# Shaping a nanobody against a DUF982 protein

The target is a DUF982 domain-containing protein from an unclassified Mesorhizobium.

Target sequence: MQDVLFSHPVVLDLQPTGHRKVESAWQAIEAMQDAWPDHPGSGQAYRRALRTCRDALDGWQSGNSCRRAFVKAARAARIIAPGA

Starting nanobody (VHH): QVKLQESGGGLVQPGESLTLSCAVSVRLGSLLVVGWYRQAPGKQREMVASIFVGVLTDYLDSVKGRFTVSRDNTKNTVKLQMNSLKPEDTAIYYCNAQKLRGNSVVQYWGQGTQVTVSS

In silico complex, binder last:
């Protein structure tokens, strides 16, 4: 596995810790492991994001695909920062 | 270091069930992957079942529908329920854990437990 950078950061609004900047597939997986409000099994968007980011680390998906899936999961969990 | 200890192997007849258990020395939530591999004599070690980030489960095609992997965060154990066992399931079964360390993945292995399904 090798980390894959996002073209643009994703900023999460996590309570109580505040904002968290996510810049890569590794960081996305860490956030989904440690910071997601309805973990584990938080629905289809969460599971798809984990799979897409795992596939990106294995070289089967792009950083852009991983980022898009991660943003969809963060929006479904209502933790995406406004204006992101 | 992550220590893994398997138990629950043994000799069974075709069609019977067996539950493998793996005691894990660290909090399961700190691990990227937990799962089970097996190796039959003269064959390569193969993934049987895995749990990624406690959520995504994957299975070897030949065990789908018969085997179920799960984890118990309270007891820090990973289990493999094996139903409808066949002689071709005979192997040493290894517990596996993978932990993210920087930009790389570190793997940990148990000693293995023998499962024998009589023909």
């Amino acid at each position: 596995m090798q980390d894959v950078l996002f073209s643009h950061p994703v900023v999460l609004d996590l309570q109580p810790t505040g904002h968290r900047k996510v810049e890569s597939a590794w960081q996305a997986i860490e956030a989904m492991q440690d910071a997601w409000p309805d973990h584990p099994g938080s629905g289809q968007a969460y599971r798809r994001a984990l799979r897409t980011c795992r596939d990106a680390l294995d070289g089967w998906q792009s950083g852009n695909s991983c980022r898009r899936a991660f943003v969809k999961a963060a929006r479904a969990a209502r933790i995406i920062a406004p204006g992101a | 270091q992550v220590k893994l200890q398997e138990s629950g192997g043994g000799l069974v007849q075709p069609g019977e069930s067996l539950t493998l258990s793996c005691a894990v020395s660290v909090r399961l939530g700190s691990l990227l992957v937990v799962g089970w591999y097996r190796q039959a004599p003269g064959k390569q070690r193969e993934m049987v079942a895995s749990i990624f980030v406690g959520v995504l489960t994957d299975y070897l095609d030949s065990v789908k529908g018969r085997f179920t992997v799960s984890r118990d965060n309270t007891k820090n154990t990973v289990k493999l329920q094996m139903n409808s066992l066949k002689p071709e399931d005979t192997a040493i079964y290894y517990c596996n854990a993978q932990k993210l360390r920087g930009n790389s993945v570190v793997q940990y292995w148990g000693q293995g437990t023998q499962v024998t399904v009589s023909s």

Residues are numbered sequentially along each chain, not by an antibody convention. Every structure here is modeled, and every binding outcome is a prediction rather than a measurement.

The site is mostly helical. One stretch of the target presents Trp26, Ile29 and Gln33, and another presents Tyr46 and Leu50 among the positively charged Arg47, Arg51 and Arg54. The binder's CDR2 loop spans both stretches, CDR1 meets Trp26 and Gln33, and CDR3 reaches Trp26 and the target's N-terminal loop. Each round mutates the best design so far and is judged against it.

## Round 1

Binder phenylalanine 52 to glutamate, in CDR2, sharply reduces predicted target engagement. Phe52 rests against the target's Ile29 and Arg54, whereas the mutant cannot be placed reliably on the target. Glutamate could in principle pair with arginine, but charge seems a poor substitute for a broad nonpolar ring. Phe52 stays.

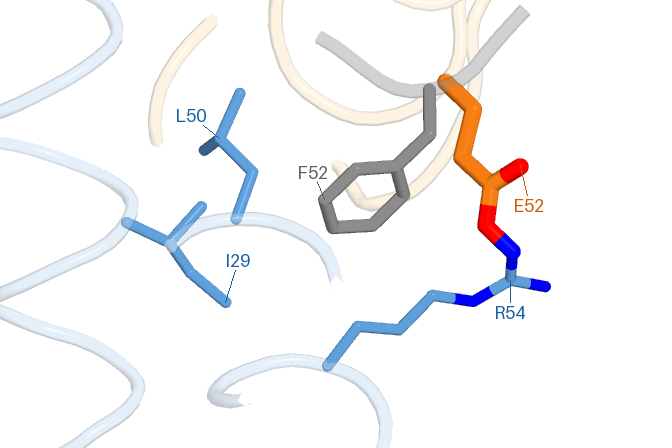
Phenylalanine 52 to glutamate, with the old side chain in gray, the new one in orange, and target Ile29, Leu50 and Arg54 in blue. These views use one predicted model apiece and draw its polar contacts as dashes; the description keeps to bonds found in a majority of the models.

## Round 2

For leucine 31 to isoleucine in CDR1 with aspartate 58 to proline in CDR2, the computed binding call is a large loss. Originally, the Leu31 backbone hydrogen-bonds to target Gln33, and Asp58 forms salt bridges with target Arg51 and Arg54. The mutant yields no convincing complex. Proline removes the charge and restricts the backbone, a plausible cause, although either mutation could be responsible. Neither is kept.

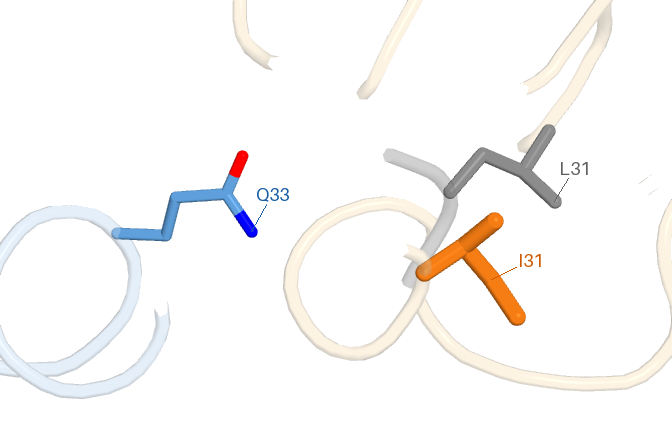
Leucine 31 to isoleucine beside target Gln33.

## Round 3

With asparagine 103 to serine and valine 105 to alanine, both in CDR3, the binder's hold is predicted to tighten. Asn103 only grazes the target's Met1, Asp3 and Trp26. Ser103 hydrogen-bonds to target Gln2 and pairs its backbone with that of Asp3. Ala105, meanwhile, gives up valine's packing against target Met1 and Trp26 and merely brushes Met1.

Elsewhere, binder Phe52 reaches target Met1 and binder Ser104 bonds to Gln2, while binder Leu31 loses its bond to Gln33. Smaller side chains may let CDR3 settle closer to the target's N-terminal loop. Both mutations carry forward, and the credit belongs to the pair.

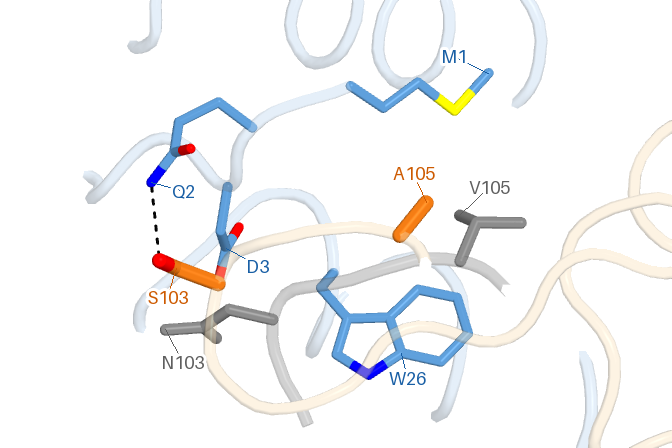
Asparagine 103 to serine and valine 105 to alanine, with target Met1, Gln2, Asp3 and Trp26.

## Round 4

Our model estimates that phenylalanine 52 to proline, together with leucine 100 to valine in CDR3, greatly diminishes binding. Beforehand, Phe52 touches target Met1, Ile29 and Arg54, and Leu100 leans on target Trp26. Afterward, no dependable binding arrangement emerges. Both replacements offer less nonpolar surface, and proline may also distort CDR2. Both are discarded.

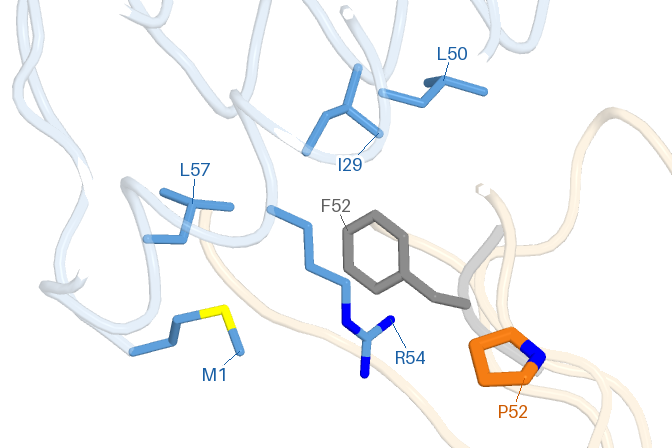
Phenylalanine 52 to proline among target Met1, Ile29, Leu50, Arg54 and Leu57.

## Round 5

According to the prediction, the phenylalanine 52 to tyrosine variant binds far worse than the best design so far. Tyrosine adds just a hydroxyl to the ring that meets target Met1, Ile29 and Arg54, yet the binder no longer has a well-defined position. The space may be too tight for that group, or may bury it without a hydrogen-bond partner. Even a conservative mutation can be costly, and Phe52 remains.

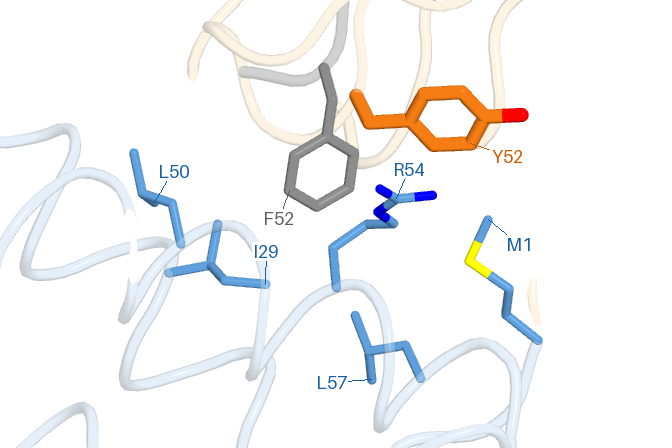
Phenylalanine 52 to tyrosine among target Met1, Ile29, Leu50, Arg54 and Leu57.

## Round 6

The leucine 100 to arginine mutant is expected to bind more avidly than the best design so far. Arg100 preserves the packing against target Trp26 and adds a salt bridge to target Glu30, although binder Ser104 loses its bond to Gln2. Arginine probably suits this spot because its long side chain can lie along an aromatic ring while delivering a positive charge to the nearby acid. Arg100 carries forward.

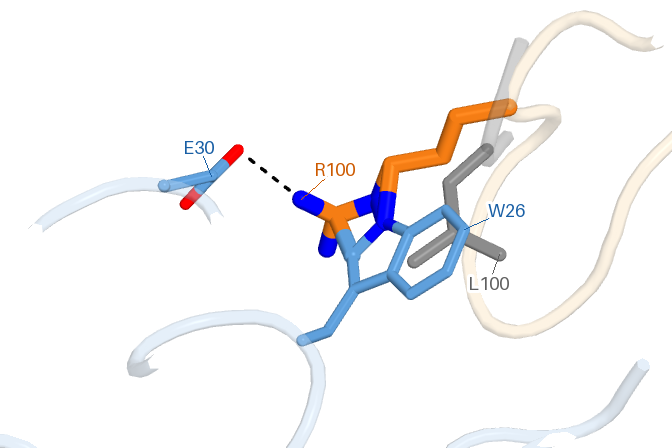
Leucine 100 to arginine beside target Trp26 and Glu30.

## Round 7

Leucine 32 to valine in CDR1, combined with valine 55 to isoleucine in CDR2, improves predicted target engagement. Val32 touches target Met1 and Trp26, as leucine does. Ile55 keeps the packing against target Tyr46 and Leu50 and a backbone hydrogen bond to Arg47, but no longer packs against that arginine. With no new partners, the contacts do not explain the gain, which may reflect a subtler fit of shape. Both mutations are kept.

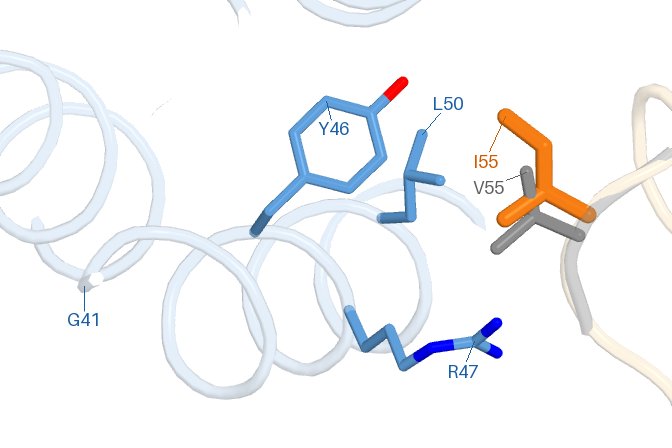
Valine 55 to isoleucine with target Gly41, Tyr46, Arg47 and Leu50.

## Round 8

For aspartate 58 to tryptophan with serine 103 to tyrosine, the predicted binding call is a loss. Trp58 forfeits the salt bridges to target Arg51 and Arg54 and finds no lasting partner. Tyr103 keeps the backbone pairing with target Asp3 and packs against it, but lacks serine's hydrogen bond to Gln2 and the backbone bond that Ser103 by now makes to target Trp26. Added bulk apparently fails to repay the lost polar interactions. Neither mutation is retained.

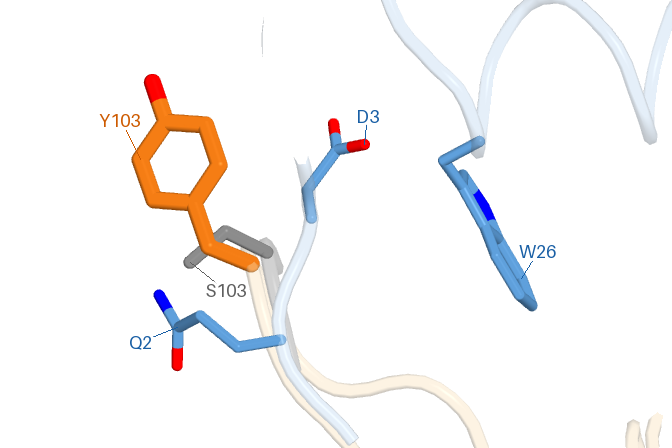
Serine 103 to tyrosine near target Gln2, Asp3 and Trp26.

## Round 9

With leucine 56 to asparagine in CDR2, the binder's hold is expected to loosen greatly. Leu56 nestles against target Arg47, Leu50 and Arg51, while the mutant has no trustworthy placement. The side chains are similar in size, so polarity is the likely problem. Arginines have hydrocarbon stems, and together with Leu50 these can form a greasy patch within a charged surface. Leu56 stays.

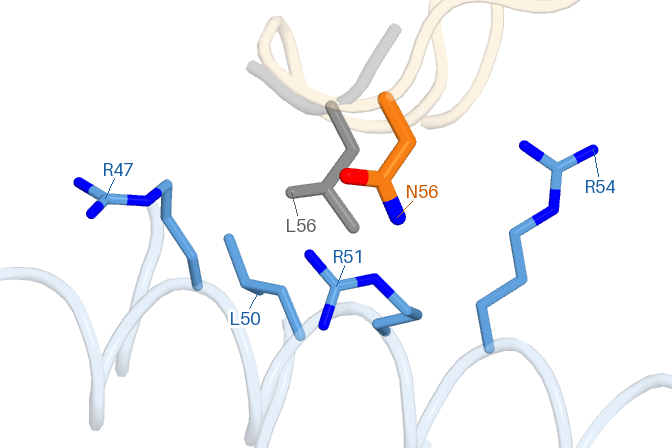
Leucine 56 to asparagine with target Arg47, Leu50, Arg51 and Arg54.

## Round 10

Our model estimates that arginine 100 to glycine plus serine 103 to alanine strongly diminishes binding. Neither new residue keeps a stable contact, so their links to target Trp26, Glu30, Gln2 and Asp3 disappear. Binder Leu56 also leaves target Arg47, and binder Ala105 leaves Met1. The binder's neighboring Arg101 takes over the Trp26 packing and the Glu30 salt bridge, suggesting that the loop rearranges without making up the loss. Both mutations are dropped.

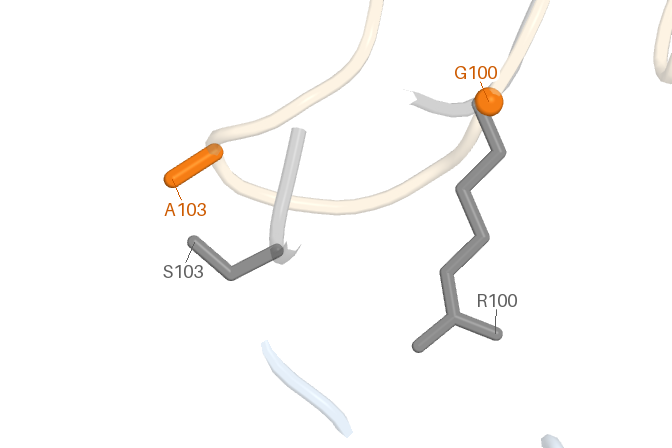
Arginine 100 to glycine and serine 103 to alanine, with the old binder laid onto the new pose and no target residue near enough to draw.

## Round 11

According to the prediction, the valine 32 to leucine variant binds worse than the best design so far. Either residue touches target Met1 and Trp26, so the contacts leave the difference unexplained. This reversal does isolate part of round 7: with Ile55 present, valine is preferred at position 32, perhaps because it is more compact. Val32 is retained.

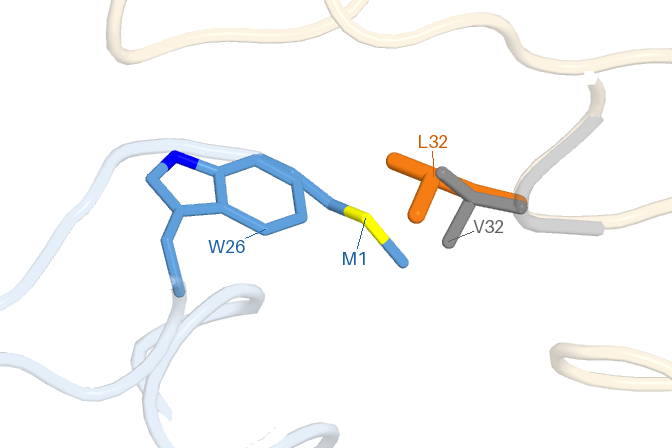
Valine 32 to leucine beside target Met1 and Trp26.

## Round 12

The mutant combining isoleucine 55 to glutamate and aspartate 58 to glutamate is expected to bind much less avidly. Glu55 lies against target Arg47 and Leu50 but loses the Tyr46 packing and the backbone bond to Arg47. Glu58 packs and forms a salt bridge with target Arg54 but lets go of Arg51. Binder Ser104 gains a hydrogen bond to the backbone of target Met1.

Extra negative charge might seem ideal for an arginine-rich helix, but charge placement and nonpolar packing appear to matter more. Neither mutation carries forward.

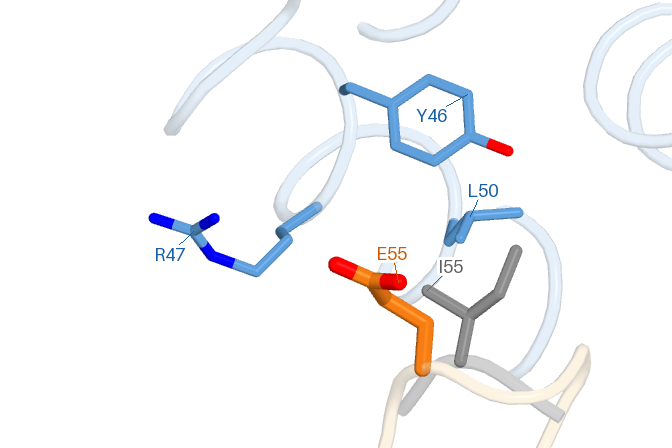
Isoleucine 55 to glutamate with target Tyr46, Arg47 and Leu50.

## Round 13

Phenylalanine 52 to proline, now on its own, severely reduces predicted target engagement. The ring that lies against target Ile29 and Arg54 is gone, and no credible complex forms in the model. Unlike round 4, this result can be assigned to position 52 alone, and it supports the inference that the site needs a closely fitting nonpolar ring. Phe52 is kept.

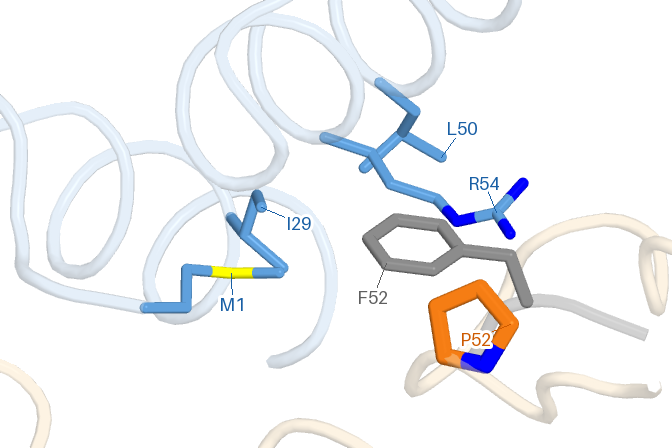
Phenylalanine 52 to proline near target Met1, Ile29, Leu50 and Arg54.

## Round 14

For valine 53 to tyrosine in CDR2 with serine 103 to phenylalanine, the computed binding call is a heavy loss. Tyr53 still touches target Gln33 but exchanges Leu50 for Ile29. Phe103 packs and pairs backbones with target Asp3 and bonds to Gln2 through its own backbone, but loses the bond to Trp26. Target Arg47 also loses its hydrogen bond from binder Ile55 and its packing with binder Leu56. The larger rings may shift CDR2 along the helix, though their effects cannot be separated. Both are set aside.

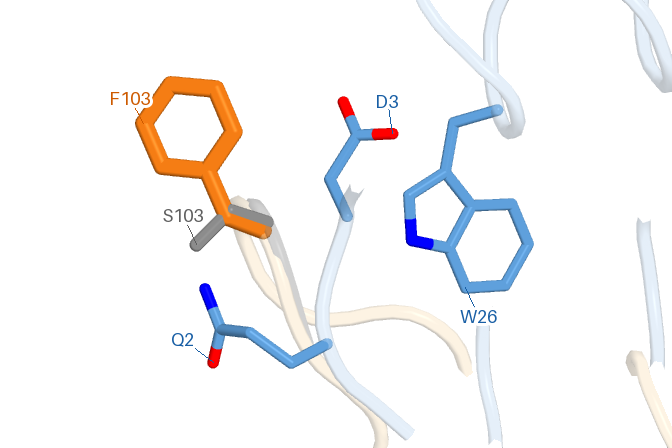
Serine 103 to phenylalanine near target Gln2, Asp3 and Trp26.

## Round 15

With arginine 100 to tyrosine, the binder's hold is predicted to loosen a great deal. Tyr100 still rests on target Trp26 but cannot form the salt bridge to Glu30, and a new backbone pairing between binder Ala105 and target Met1 does not compensate. Since leucine and tyrosine both reach Trp26, arginine's advantage probably lies in its charge. Arg100 stays.

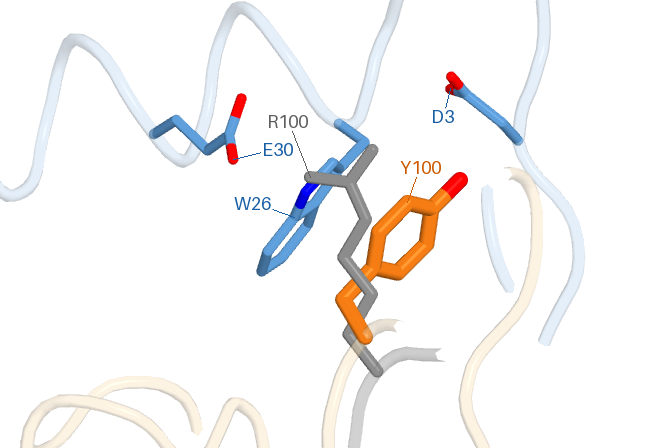
Arginine 100 to tyrosine with target Asp3, Trp26 and Glu30.

## Round 16

Our model estimates that valine 32 to leucine with serine 103 to asparagine diminishes binding. Leu32 keeps the contacts with target Met1 and Trp26. Asn103 packs against target Asp3 and preserves the backbone pairing, but loses the hydrogen bonds to Gln2 and Trp26. Binder Ile55 also loses its backbone bond to target Arg47. Because Leu32 alone is unfavorable in round 11, asparagine's share is uncertain. Neither mutation is kept.

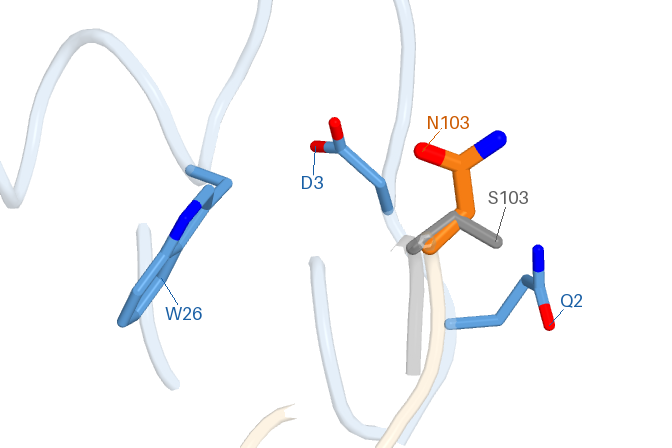
Serine 103 to asparagine near target Gln2, Asp3 and Trp26.

## What this target wants from a binder

The best design overall comes from round 7: QVKLQESGGGLVQPGESLTLSCAVSVRLGSLVVVGWYRQAPGKQREMVASIFVGILTDYLDSVKGRFTVSRDNTKNTVKLQMNSLKPEDTAIYYCNAQKRRGSSAVQYWGQGTQVTVSS

It differs from the start by Val32, Ile55, Arg100, Ser103 and Ala105. Its predicted binding is far better than the starting design's, with moderate confidence in the modeled interface.

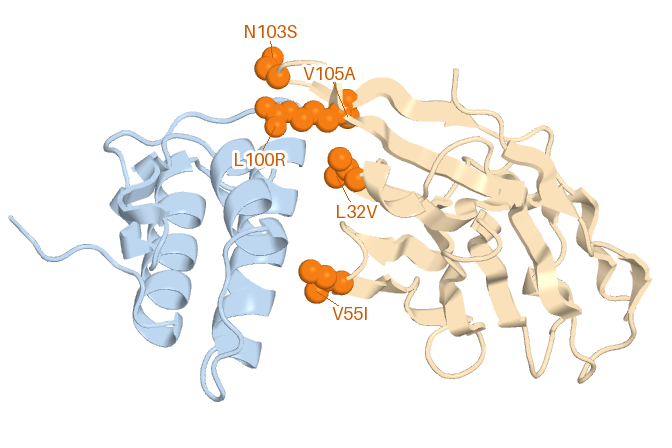
The whole final complex, with the target in pale blue, the binder in pale orange, and side chains that differ from the start as orange spheres.

In CDR2, the predictions favor a nonpolar core with a well-placed acid beside it. The clearest requirements are Phe52 against target Ile29 and Arg54, and Leu56 against target Arg47, Leu50 and Arg51. Binder Val53 and Ile55 also cover Leu50, while Asp58 bridges target Arg51 and Arg54, though the evidence for these positions comes from paired mutations.

Around target Trp26, the predictions favor a compact valine at binder position 32 and a long, positive arginine at 100 that also reaches target Glu30. Along the target's N-terminal loop, they favor the small pair Ser103 and Ala105, with serine supplying hydrogen bonds.

They argue against charge, proline or even an added hydroxyl at binder position 52, a polar amide at 56, and loss of the positive charge at 100. More tentatively, they disfavor bulky rings at 53 and 103, glutamate at 55, and replacing the short acid at 58.